# Reshaping a nanobody interface with an APT family kinase

The target was an aminoglycoside phosphotransferase (APT) family kinase from Actinomycetes, or possibly one domain of it. The site lay along one helix and the loop after it, together with a neighboring, largely hydrophobic stretch of chain.

Target sequence: MESTGDRLPHGYTNLTTSDGTTVTKRYTGPQVSERLTREAAILRAIGSVVPVPAVKHVGEDYLTMRHMPGTHGQEVLNPDTAAAVLAACGRVLARIHAVPAAVLPFERTPDMAALGRTSLVHGDFGPNNVLLDTGSREVTAVLDWEWAHLGRPVEDLAWCEWIVRMHHPDCIDALPHLHHGYGAQAPAWEQRRGAMLARIRELHDHCASETDPARIEAAHAGVTEWRRRHAITTNWRP

The starting binder was a nanobody of 114 residues: DVQLQESGGGLVQAGGSLRLSCAASGSIDSFTVMGWWRQAPGKEREFVARILDREIIKLADSVKGRFTISIDSAENTLALQMNRLKPEDTAVYYCFAWDGNEYWGQGTQVTVSS

Computed backbone of the complex, before any changes:
Amino acid sequence: MESTGDRLPHGYTNLTTSDGTTVTKRYTGPQVSERLTREAAILRAIGSVVPVPAVKHVGEDYLTMRHMPGTHGQEVLNPDTAAAVLAACGRVLARIHAVPAAVLPFERTPDMAALGRTSLVHGDFGPNNVLLDTGSREVTAVLDWEWAHLGRPVEDLAWCEWIVRMHHPDCIDALPHLHHGYGAQAPAWEQRRGAMLARIRELHDHCASETDPARIEAAHAGVTEWRRRHAITTNWRP
Amino acid sequence: DVQLQESGGGLVQAGGSLRLSCAASGSIDSFTVMGWWRQAPGKEREFVARILDREIIKLADSVKGRFTISIDSAENTLALQMNRLKPEDTAVYYCFAWDGNEYWGQGTQVTVSS
């Protein structure tokens, strides 16, 4: 289940249920078959190197997966734990970005390669989409791959930072641990902030493009909220 | 360490057929992704066909309807059946496999004459 604070549409609302051993994700919105098939293909391809739910069955509008143990990172994120949680996020993100493009269900174009968009990026990476073992603080699963694409590593690093700054401001001082776990120097602030703003614009535009009467009221609320978040993010300092 | 060896390449006239095979030194059932890529002279290596979890097939648009990818567990091989070949299919064809590590074959030449 997505948190109430993050339920404003930046994508489609999917229904997720669990019986304790199997998780069922039922897709809604346009292009269900394409979206479902792509997410399943990613989970199957990367499961040997990234902790992800194992796909059990691909239905017409639903996906069943192994229930993964652990607690959402945002539920255990506080000033005392933030260093360990963010370092673990960084470590798993390095594994994600190391997956070779050849195994992924994405088309590559020369234009994308020229822009450095050649790495697997999660597209919604943050403490809200990782499960942690409460004892060891290791990541036991990375969830919700619907936004995955070929892009630049800074997209995921910056979005994780955005989530912390926006929703966990008492943990901001721990952000360097994300990059320590990742194993590379943090990109420059302007690159990180630029990636945050670009993602916010993308989410704004996604909501603004909604035409289905069943989803349009939530999409209008999303347009307003992403505009507000863009203004807030624009004024942040490193 | 896993070794992949392609076979079945050669010279064929346009409109003809070839069947490529890729033999693996370990069990082929251990790979979550297998596939074929090709490289023509002066071009980058390009995707041809992929099979995920022995079930899910993706083909490049340029070969849909002409090429078929399959796994033969009894022979421990990945195959690419290539029909209605065109001169633009001329390339070195590489077998690819993934189990958390990348494995590439040495390639087999396919030449389609007009």
């Amino acid at each position: 289940m997505e948190s109430t604070g993050d339920r404003l549409p930046h994508g489609y609302t999917n229904l997720t249920t669990s019986d304790g051993t199997t998780v069922t994700k039922r897709y809604t919105g346009p292009q269900v078959s394409e979206r479902l098939t792509r997410e399943a293909a990613i989970l199957r391809a990367i499961g040997s190197v990234v902790p992800v739910p194992a796909v059990k069955h691909v239905g017409e509008d639903y996906l069943t997966m192994r229930h993964m143990p652990g607690t959402h990172g945002q539920e255990v994120l506080n000033p005392d734990t933030a260093a360990a949680v963010l370092a673990a996020c960084g470590r798993v993100l390095a594994r994600i970005h190391a997956v070779p493009a050849a195994v992924l269900p994405f088309e590559r174009t020369p234009d994308m390669a020229a822009l450095g968009r050649t790495s697997l990026v999660h597209g919604d990476f943050g403490p809200n989409n990782v499960l942690l073992d409460t004892g060891s603080r290791e990541v036991t699963a990375v969830l919700d791959w619907e936004w995955a694409h070929l892009g630049r590593p800074v997209e995921d690093l910056a979005w994780c930072e955005w989530i912390v700054r926006m929703h966990h401001p008492d943990c901001i001082d721990a952000l360097p641990h994300l990059h320590h776990g990742y194993g590379a120097q943090a990109p420059a602030w302007e690159q990180r902030r630029g990636a945050m703003l670009a993602r916010i614009r993308e989410l704004h535009d996604h909501c603004a493009s909604e035409t289905d009467p069943a989803r349009i009221e939530a999409a209008h609320a999303g347009v307003t909220e992403w505009r507000r978040r863009h203004a807030i993010t624009t004024n942040w300092r490193p | 360490d896993v070794q992949l060896q392609e076979s079945g390449g050669g010279l064929v006239q346009a409109g003809g057929s070839l069947r490529l095979s890729c033999a693996a030194s370990g069990s082929i059932d251990s790979f979550t992704v297998m596939g074929w890529w090709r490289q023509a002279p002066g071009k980058e290596r390009e995707f041809v066909a992929r099979i995920l979890d022995r079930e899910i097939i993706k083909l490049a648009d340029s070969v849909k309807g002409r090429f078929t990818i399959s796994i033969d567990s009894a022979e421990n091989t990945l195959a690419l059946q290539m029909n209605r070949l065109k001169p633009e299919d001329t390339a070195v064809y590489y077998c690819f496999a993934w189990d958390g590590n990348e494995y590439w074959g040495q390639g087999t030449q396919v030449t389609v004459s007009s």

All structures and binding outcomes here were computed, with no experimental affinity measurements behind them. Residues are numbered sequentially along each chain, so nanobody positions may differ from standard antibody numbering.

In the starting model, the binder's CDR2 lay against the target helix carrying A41, R44 and A45. CDR3 reached the target's S48, V49 and P100, while residues from CDR1, CDR3 and the framework gathered around the target's A102 and V103. Each variant was made by mutating the current lead, the best design up to that point, and was compared with it.

## The target's R44 and the patch at A102

With D53W, the binder was predicted to bind the target less avidly. Its D53, in CDR2, had rested against the target's R44 and formed a salt bridge with it. Tryptophan removed the charge and added a large ring, and the variant could not be placed reliably on the target. Bulk beside the arginine may have been the problem. The starting design remained the lead.

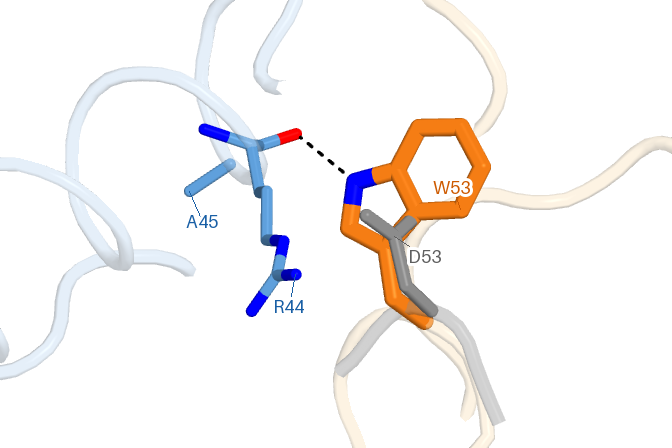
D53W near the target's R44 and A45, with the old side chain in gray, the new one in orange and target residues in blue. In every panel, a dashed line is a polar contact in that particular model; only those that persist from model to model count as bonds in the text.

Carrying F96V, the modelled complex appeared less stable than that of the current lead. The binder's F96, at the base of CDR3, had covered the target's A102 and V103. The variant's position on the target was uncertain, but a short, branched valine plausibly could not reach this nonpolar patch. The mutation was dropped.

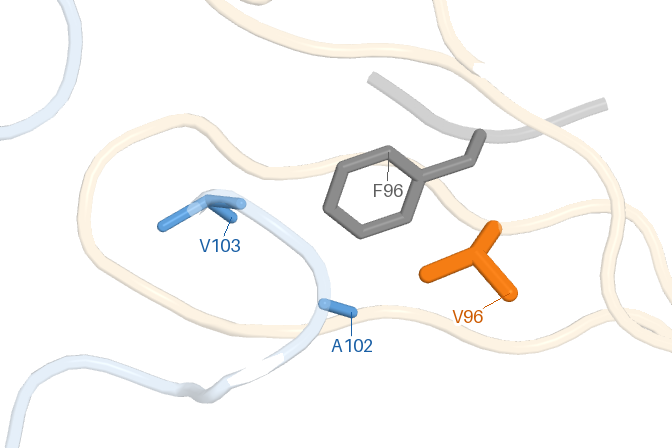
F96V with the target's A102 and V103.

When E55D and F96L were made together, the current lead was far outperformed in predicted binding. In CDR2, E55 had only grazed the target's R44, and D55 made no consistent contact. L96 kept the contact with the target's A102 but gave up V103, and the binder's W104 now also met A102. Leucine, longer than valine and slimmer than phenylalanine, may have let its neighbors settle closer. The gain could not be divided between the mutations, and both went into the new lead.

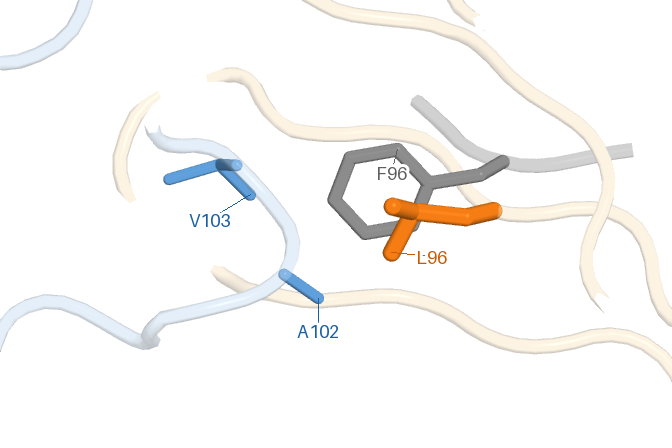
F96L with the target's A102 and V103.

## CDR2, CDR1 and the target helix

The R50Y and I56M variant was built from the current lead and was computed to be the weaker binder. Both positions lie in CDR2. R50 had only skimmed the target's V103, L104 and P105, whereas Y50 lay against L104 and P105. I56 had leaned on the target's R44, while M56 met T37 and A41 instead. The binder's D55 also gained a salt bridge to R44, and its K58 reached P105. These added contacts did not explain the decline, and neither mutation was kept.

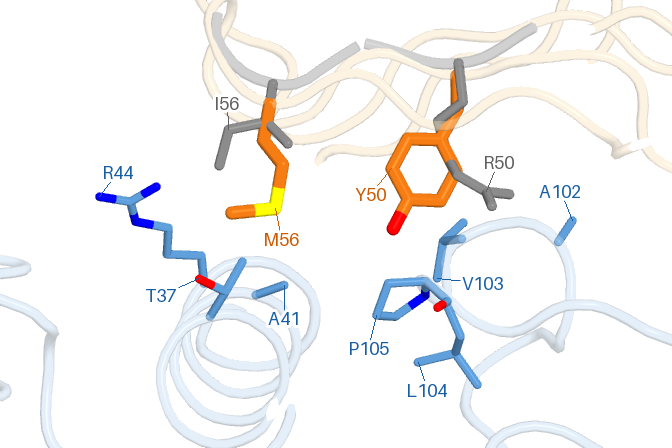
R50Y and I56M with the target's T37, A41, R44 and A102 through P105.

With D53R, the predictions suggested that the binder might well bind far less avidly. The mutation replaced the salt bridge partner of the target's R44 with a long side chain of the same charge as R44. No dependable binding arrangement emerged. Repulsion and crowding were both plausible causes, and the lead was unchanged.

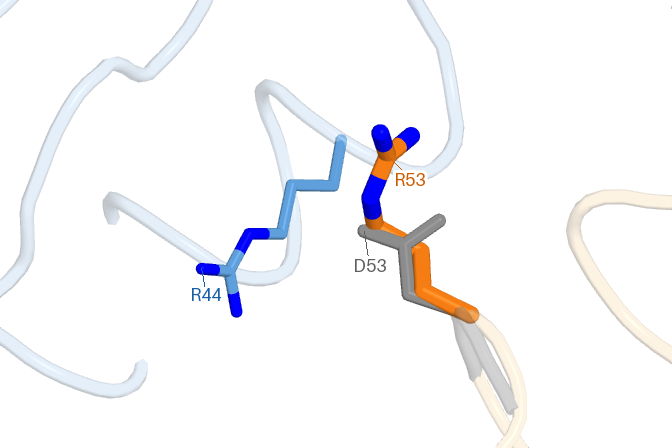
D53R beside the target's R44, with the variant laid onto the earlier design's pose.

Carrying T32D, the predicted complex appeared far less stable than the current lead's. The binder's T32, in CDR1, had made only glancing contact with the target's R44 and A45, and the variant could not be docked with confidence. An acid near an arginine can look attractive, but this one may have brought its charge near A45 and the helix backbone without a suitable partner. Threonine stayed.

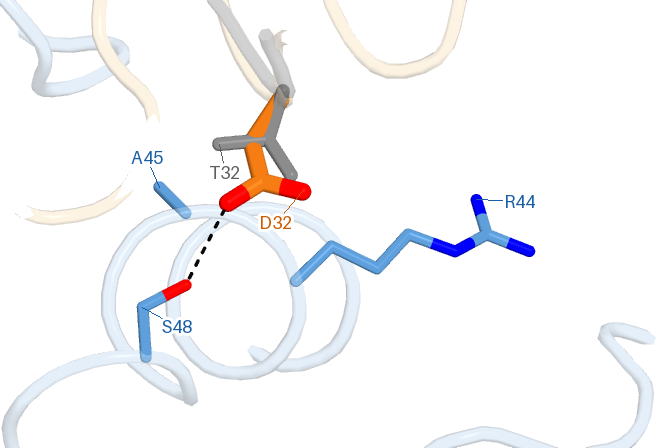
T32D with the target's R44, A45 and S48.

Once D53G was introduced, the current lead was outperformed as a predicted binder. Position 53 lost its salt bridge and now scarcely met the target's R44, but the binder's D55 took over the pairing. The binder's I56 gained contacts with the target's A40 and A41, while its L52 lost A45. Glycine probably gave CDR2 the room or backbone freedom to settle differently, which tryptophan and arginine would not have offered. This variant became the lead.

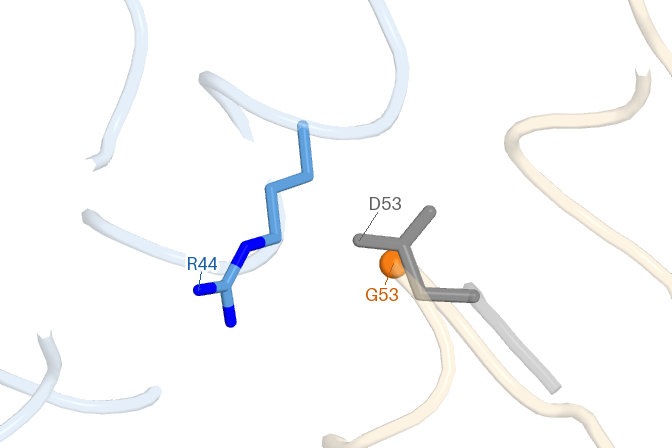
D53G beside the target's R44.

## The hydrophobic stretch from P100 to P105

The E102R variant was built from the current lead and was predicted to be a much weaker binder. The binder's E102, in CDR3, had rested against the target's P100, and with arginine there the complex had no well-defined arrangement. No salt bridge to the target had been at stake, so the contacts did not explain the size of the loss. Glutamate was retained.

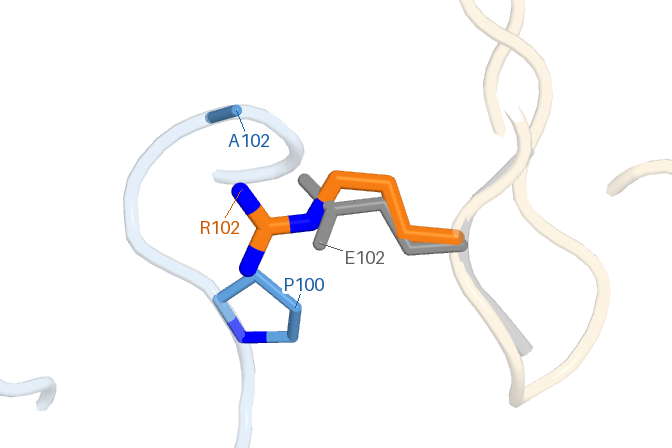
The binder's E102R near the target's P100 and A102, with the variant laid onto the earlier design's pose.

With V33I and L59I, the binder was expected to bind far less avidly. V33, in CDR1, had sat against the target's A45 and V103, while L59, in CDR2, had no lasting contact with the target. The variant found no reliable placement. An extra carbon at position 33 may have overfilled a snug space, although an indirect effect of L59I could not be excluded. Both were discarded.

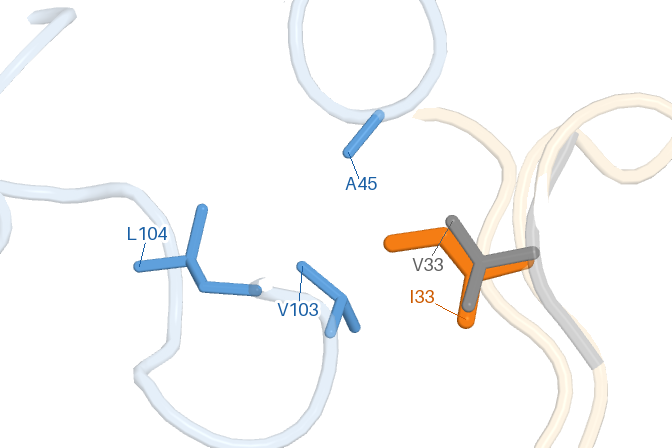
V33I with the target's A45, V103 and L104, with the variant laid onto the earlier design's pose.

Carrying L52R and L96G, the computed complex appeared far less stable than the current lead's. The binder's L52, in CDR2, had contacted the target's A41, and its L96 had contacted A102. One mutation brought a charge to a nonpolar contact near R44, and the other removed a hydrophobic side chain altogether. Either could have accounted for the failure to find a convincing fit, and neither was kept.

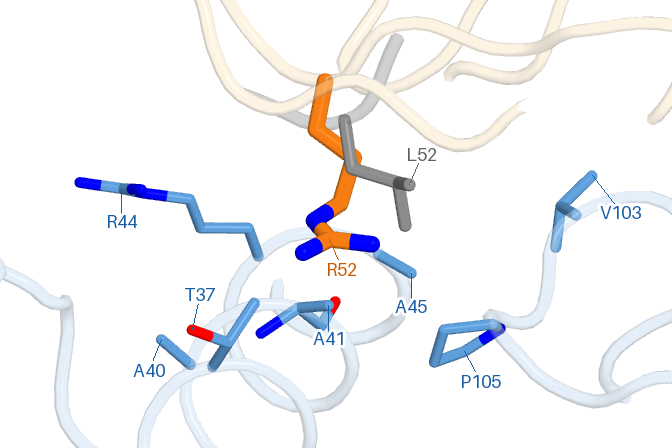
L52R among target residues including A41, R44, A45, V103 and P105, with the variant laid onto the earlier design's pose.

## CDR2 between R44 and P105

When D55E restored the original glutamate, the current lead remained by far the better predicted binder. Both D55 and E55 formed a salt bridge with the target's R44, so the contact alone did not explain the difference. The longer acid may have paired with poorer geometry or lost more freedom on binding. This single mutation showed that the predictions strongly favored aspartate, at least with G53 present, and it stayed.

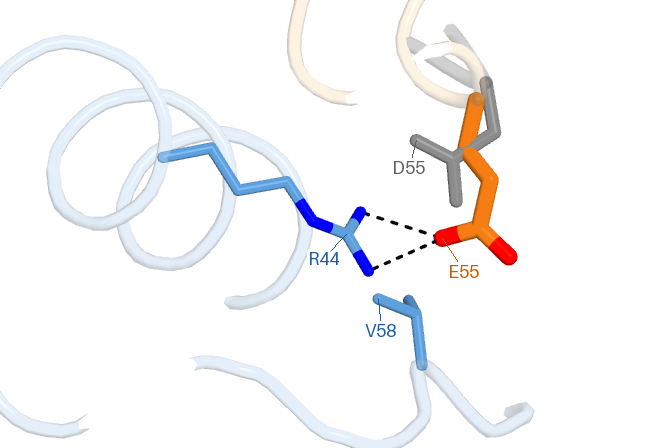
D55E with the target's R44 and V58.

The L52F and I56P variant was built from the current lead and was modelled as a far weaker binder. Where L52 had met only the target's A41, F52 also reached A45, L104 and P105. P56 kept the contacts of I56 with the target's T37 and A41 but lost A40. Proline restricts the backbone and removes an amide hydrogen, so it may have distorted CDR2. The pair did not reveal the effect of either mutation alone, and both were dropped.

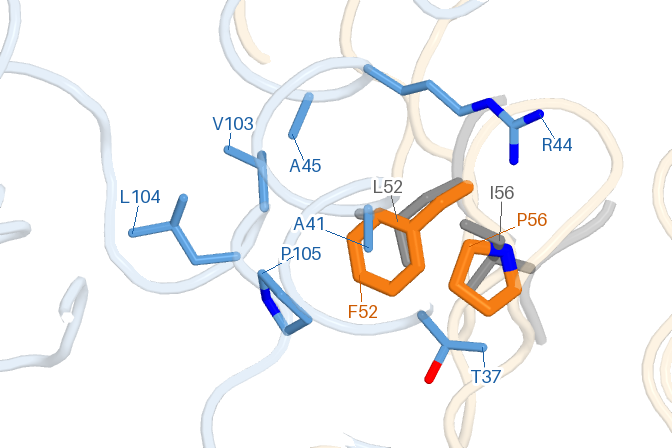
L52F and I56P with the target's T37, A41, R44, A45, V103, L104 and P105.

With D55M and I56P, the binder was predicted to bind much less avidly. D55 had supplied the salt bridge to the target's R44, and I56 had lain along T37, A40 and A41. Methionine could not replace the charge, and proline may have disturbed the loop. The variant's location on the target was unresolved, leaving the cause open and the lead unchanged.

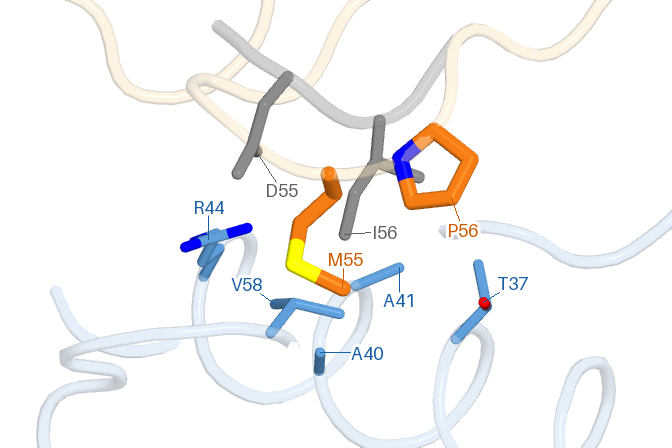
I56P and D55M with the target's T37, A40, A41, R44 and V58, with the variant laid onto the earlier design's pose.

Carrying L52W, the modelled complex appeared far more stable than the current lead's. Leucine had touched only the target's A41. Tryptophan spread across A41, R44, A45, L104 and P105, and formed a hydrogen bond to the backbone of V103. The broad indole probably tied the helix to the hydrophobic stretch, with its ring NH supplying a donor that leucine and phenylalanine lack. The earlier L52F result had included I56P, so it was no evidence against an aromatic ring here. L52W was carried into the new lead.

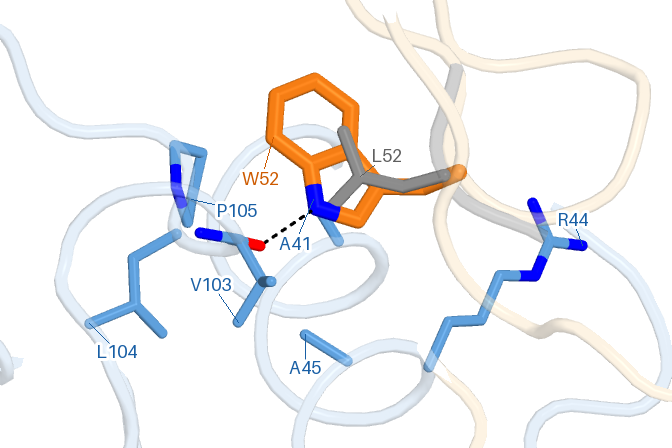
L52W with the target's A41, R44, A45, V103, L104 and P105.

## Contacts at S48, R44 and the L104 backbone

When G100S was introduced, the current lead was much the better predicted binder. The binder's G100, in CDR3, had used its backbone to hydrogen bond with the target's S48. Serine lost that bond and only brushed S48 and V49. The loop may have needed a conformation or a close approach that only glycine allowed, and glycine was retained.

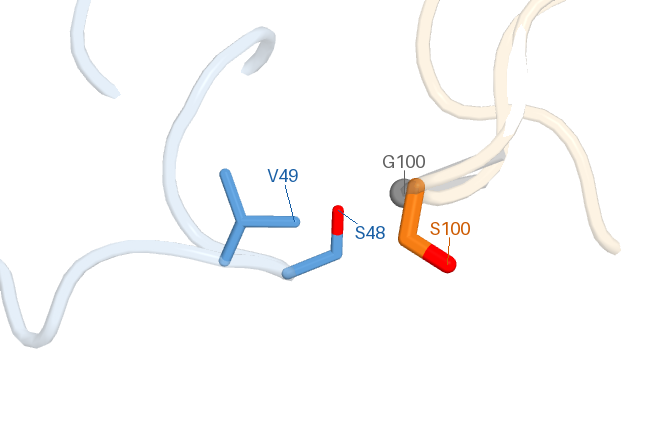
The binder's G100S with the target's S48 and V49.

The G53N and D55E variant was built from the current lead and was computed to be a far weaker binder. N53 pressed against the target's R44, which G53 had hardly reached, and E55 kept the salt bridge. However, the binder's W52 lost its contact with R44, perhaps because asparagine crowded it. D55E had already been strongly unfavorable alone, so G53N could not be assigned the blame. Neither was kept.

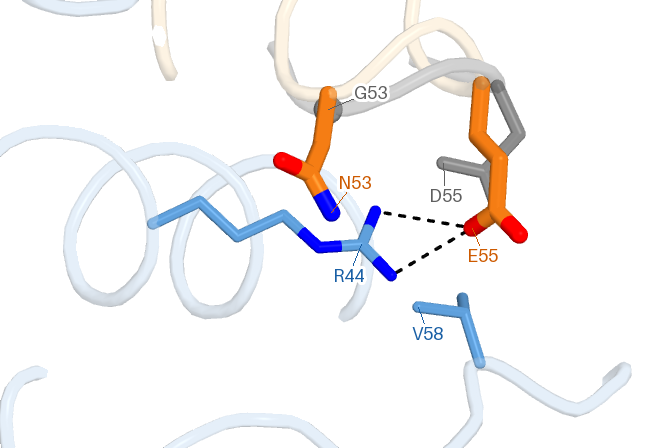
D55E and G53N with the target's R44 and V58.

With R50D, the binder was expected to bind far less avidly. In the current lead, R50 lay against the target's V103 and hydrogen bonded to the backbone of A102 and L104. Aspartate is too short to reach as far and cannot donate to backbone carbonyls, which probably explained why no trustworthy complex emerged. Arginine stayed.

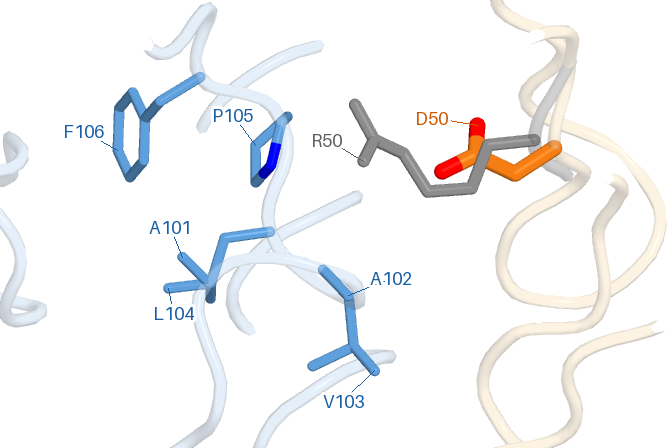
R50D near the target's A101 through F106, with the variant laid onto the earlier design's pose.

## What this target wants from a binder

The best design overall carried L52W, D53G, E55D and F96L. It had a confidently modelled interface and was predicted to bind far better than the starting nanobody.

Final sequence: DVQLQESGGGLVQAGGSLRLSCAASGSIDSFTVMGWWRQAPGKEREFVARIWGRDIIKLADSVKGRFTISIDSAENTLALQMNRLKPEDTAVYYCLAWDGNEYWGQGTQVTVSS

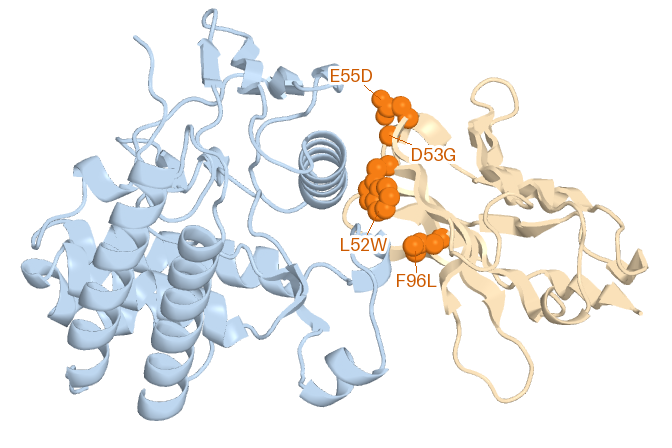
The whole final complex, with the target in pale blue, the binder in pale orange and the side chains that differ from the start as orange spheres.

Along the target helix, the predictions favored a broad aromatic side chain at binder position 52, where tryptophan spanned from A41 to P105 and hydrogen bonded to the backbone of V103. Around the target's R44, they favored glycine at 53 and a short acid at 55. The binder's I56 covered A40, A41 and R44, and its T32 hydrogen bonded to the backbone of R44.

At the target's A102 and V103, the favored design offered the nonpolar side chains of V33, W37, L96 and W98, with R50 as a long donor to the target backbone. W98 also met the target's V49 and P100 and hydrogen bonded to the backbone of A45, although neither it nor W37 was varied. In CDR3, the predictions favored keeping glycine at 100 for the bond to the target's S48, and glutamate at 102 against the target's P100.

The predictions argued against bulk or positive charge at 53, a longer acid at 55, aspartate at 32 or 50, valine at 96, serine at 100 and arginine at 102. Proline at 56, isoleucine at 33, arginine at 52 and glycine at 96 were also suspect, but were tried only alongside other mutations. Overall, the predictions favored close nonpolar fit, hydrogen bonds to the target backbone and a well-placed acid for R44, while extra contacts alone were no guarantee of improvement.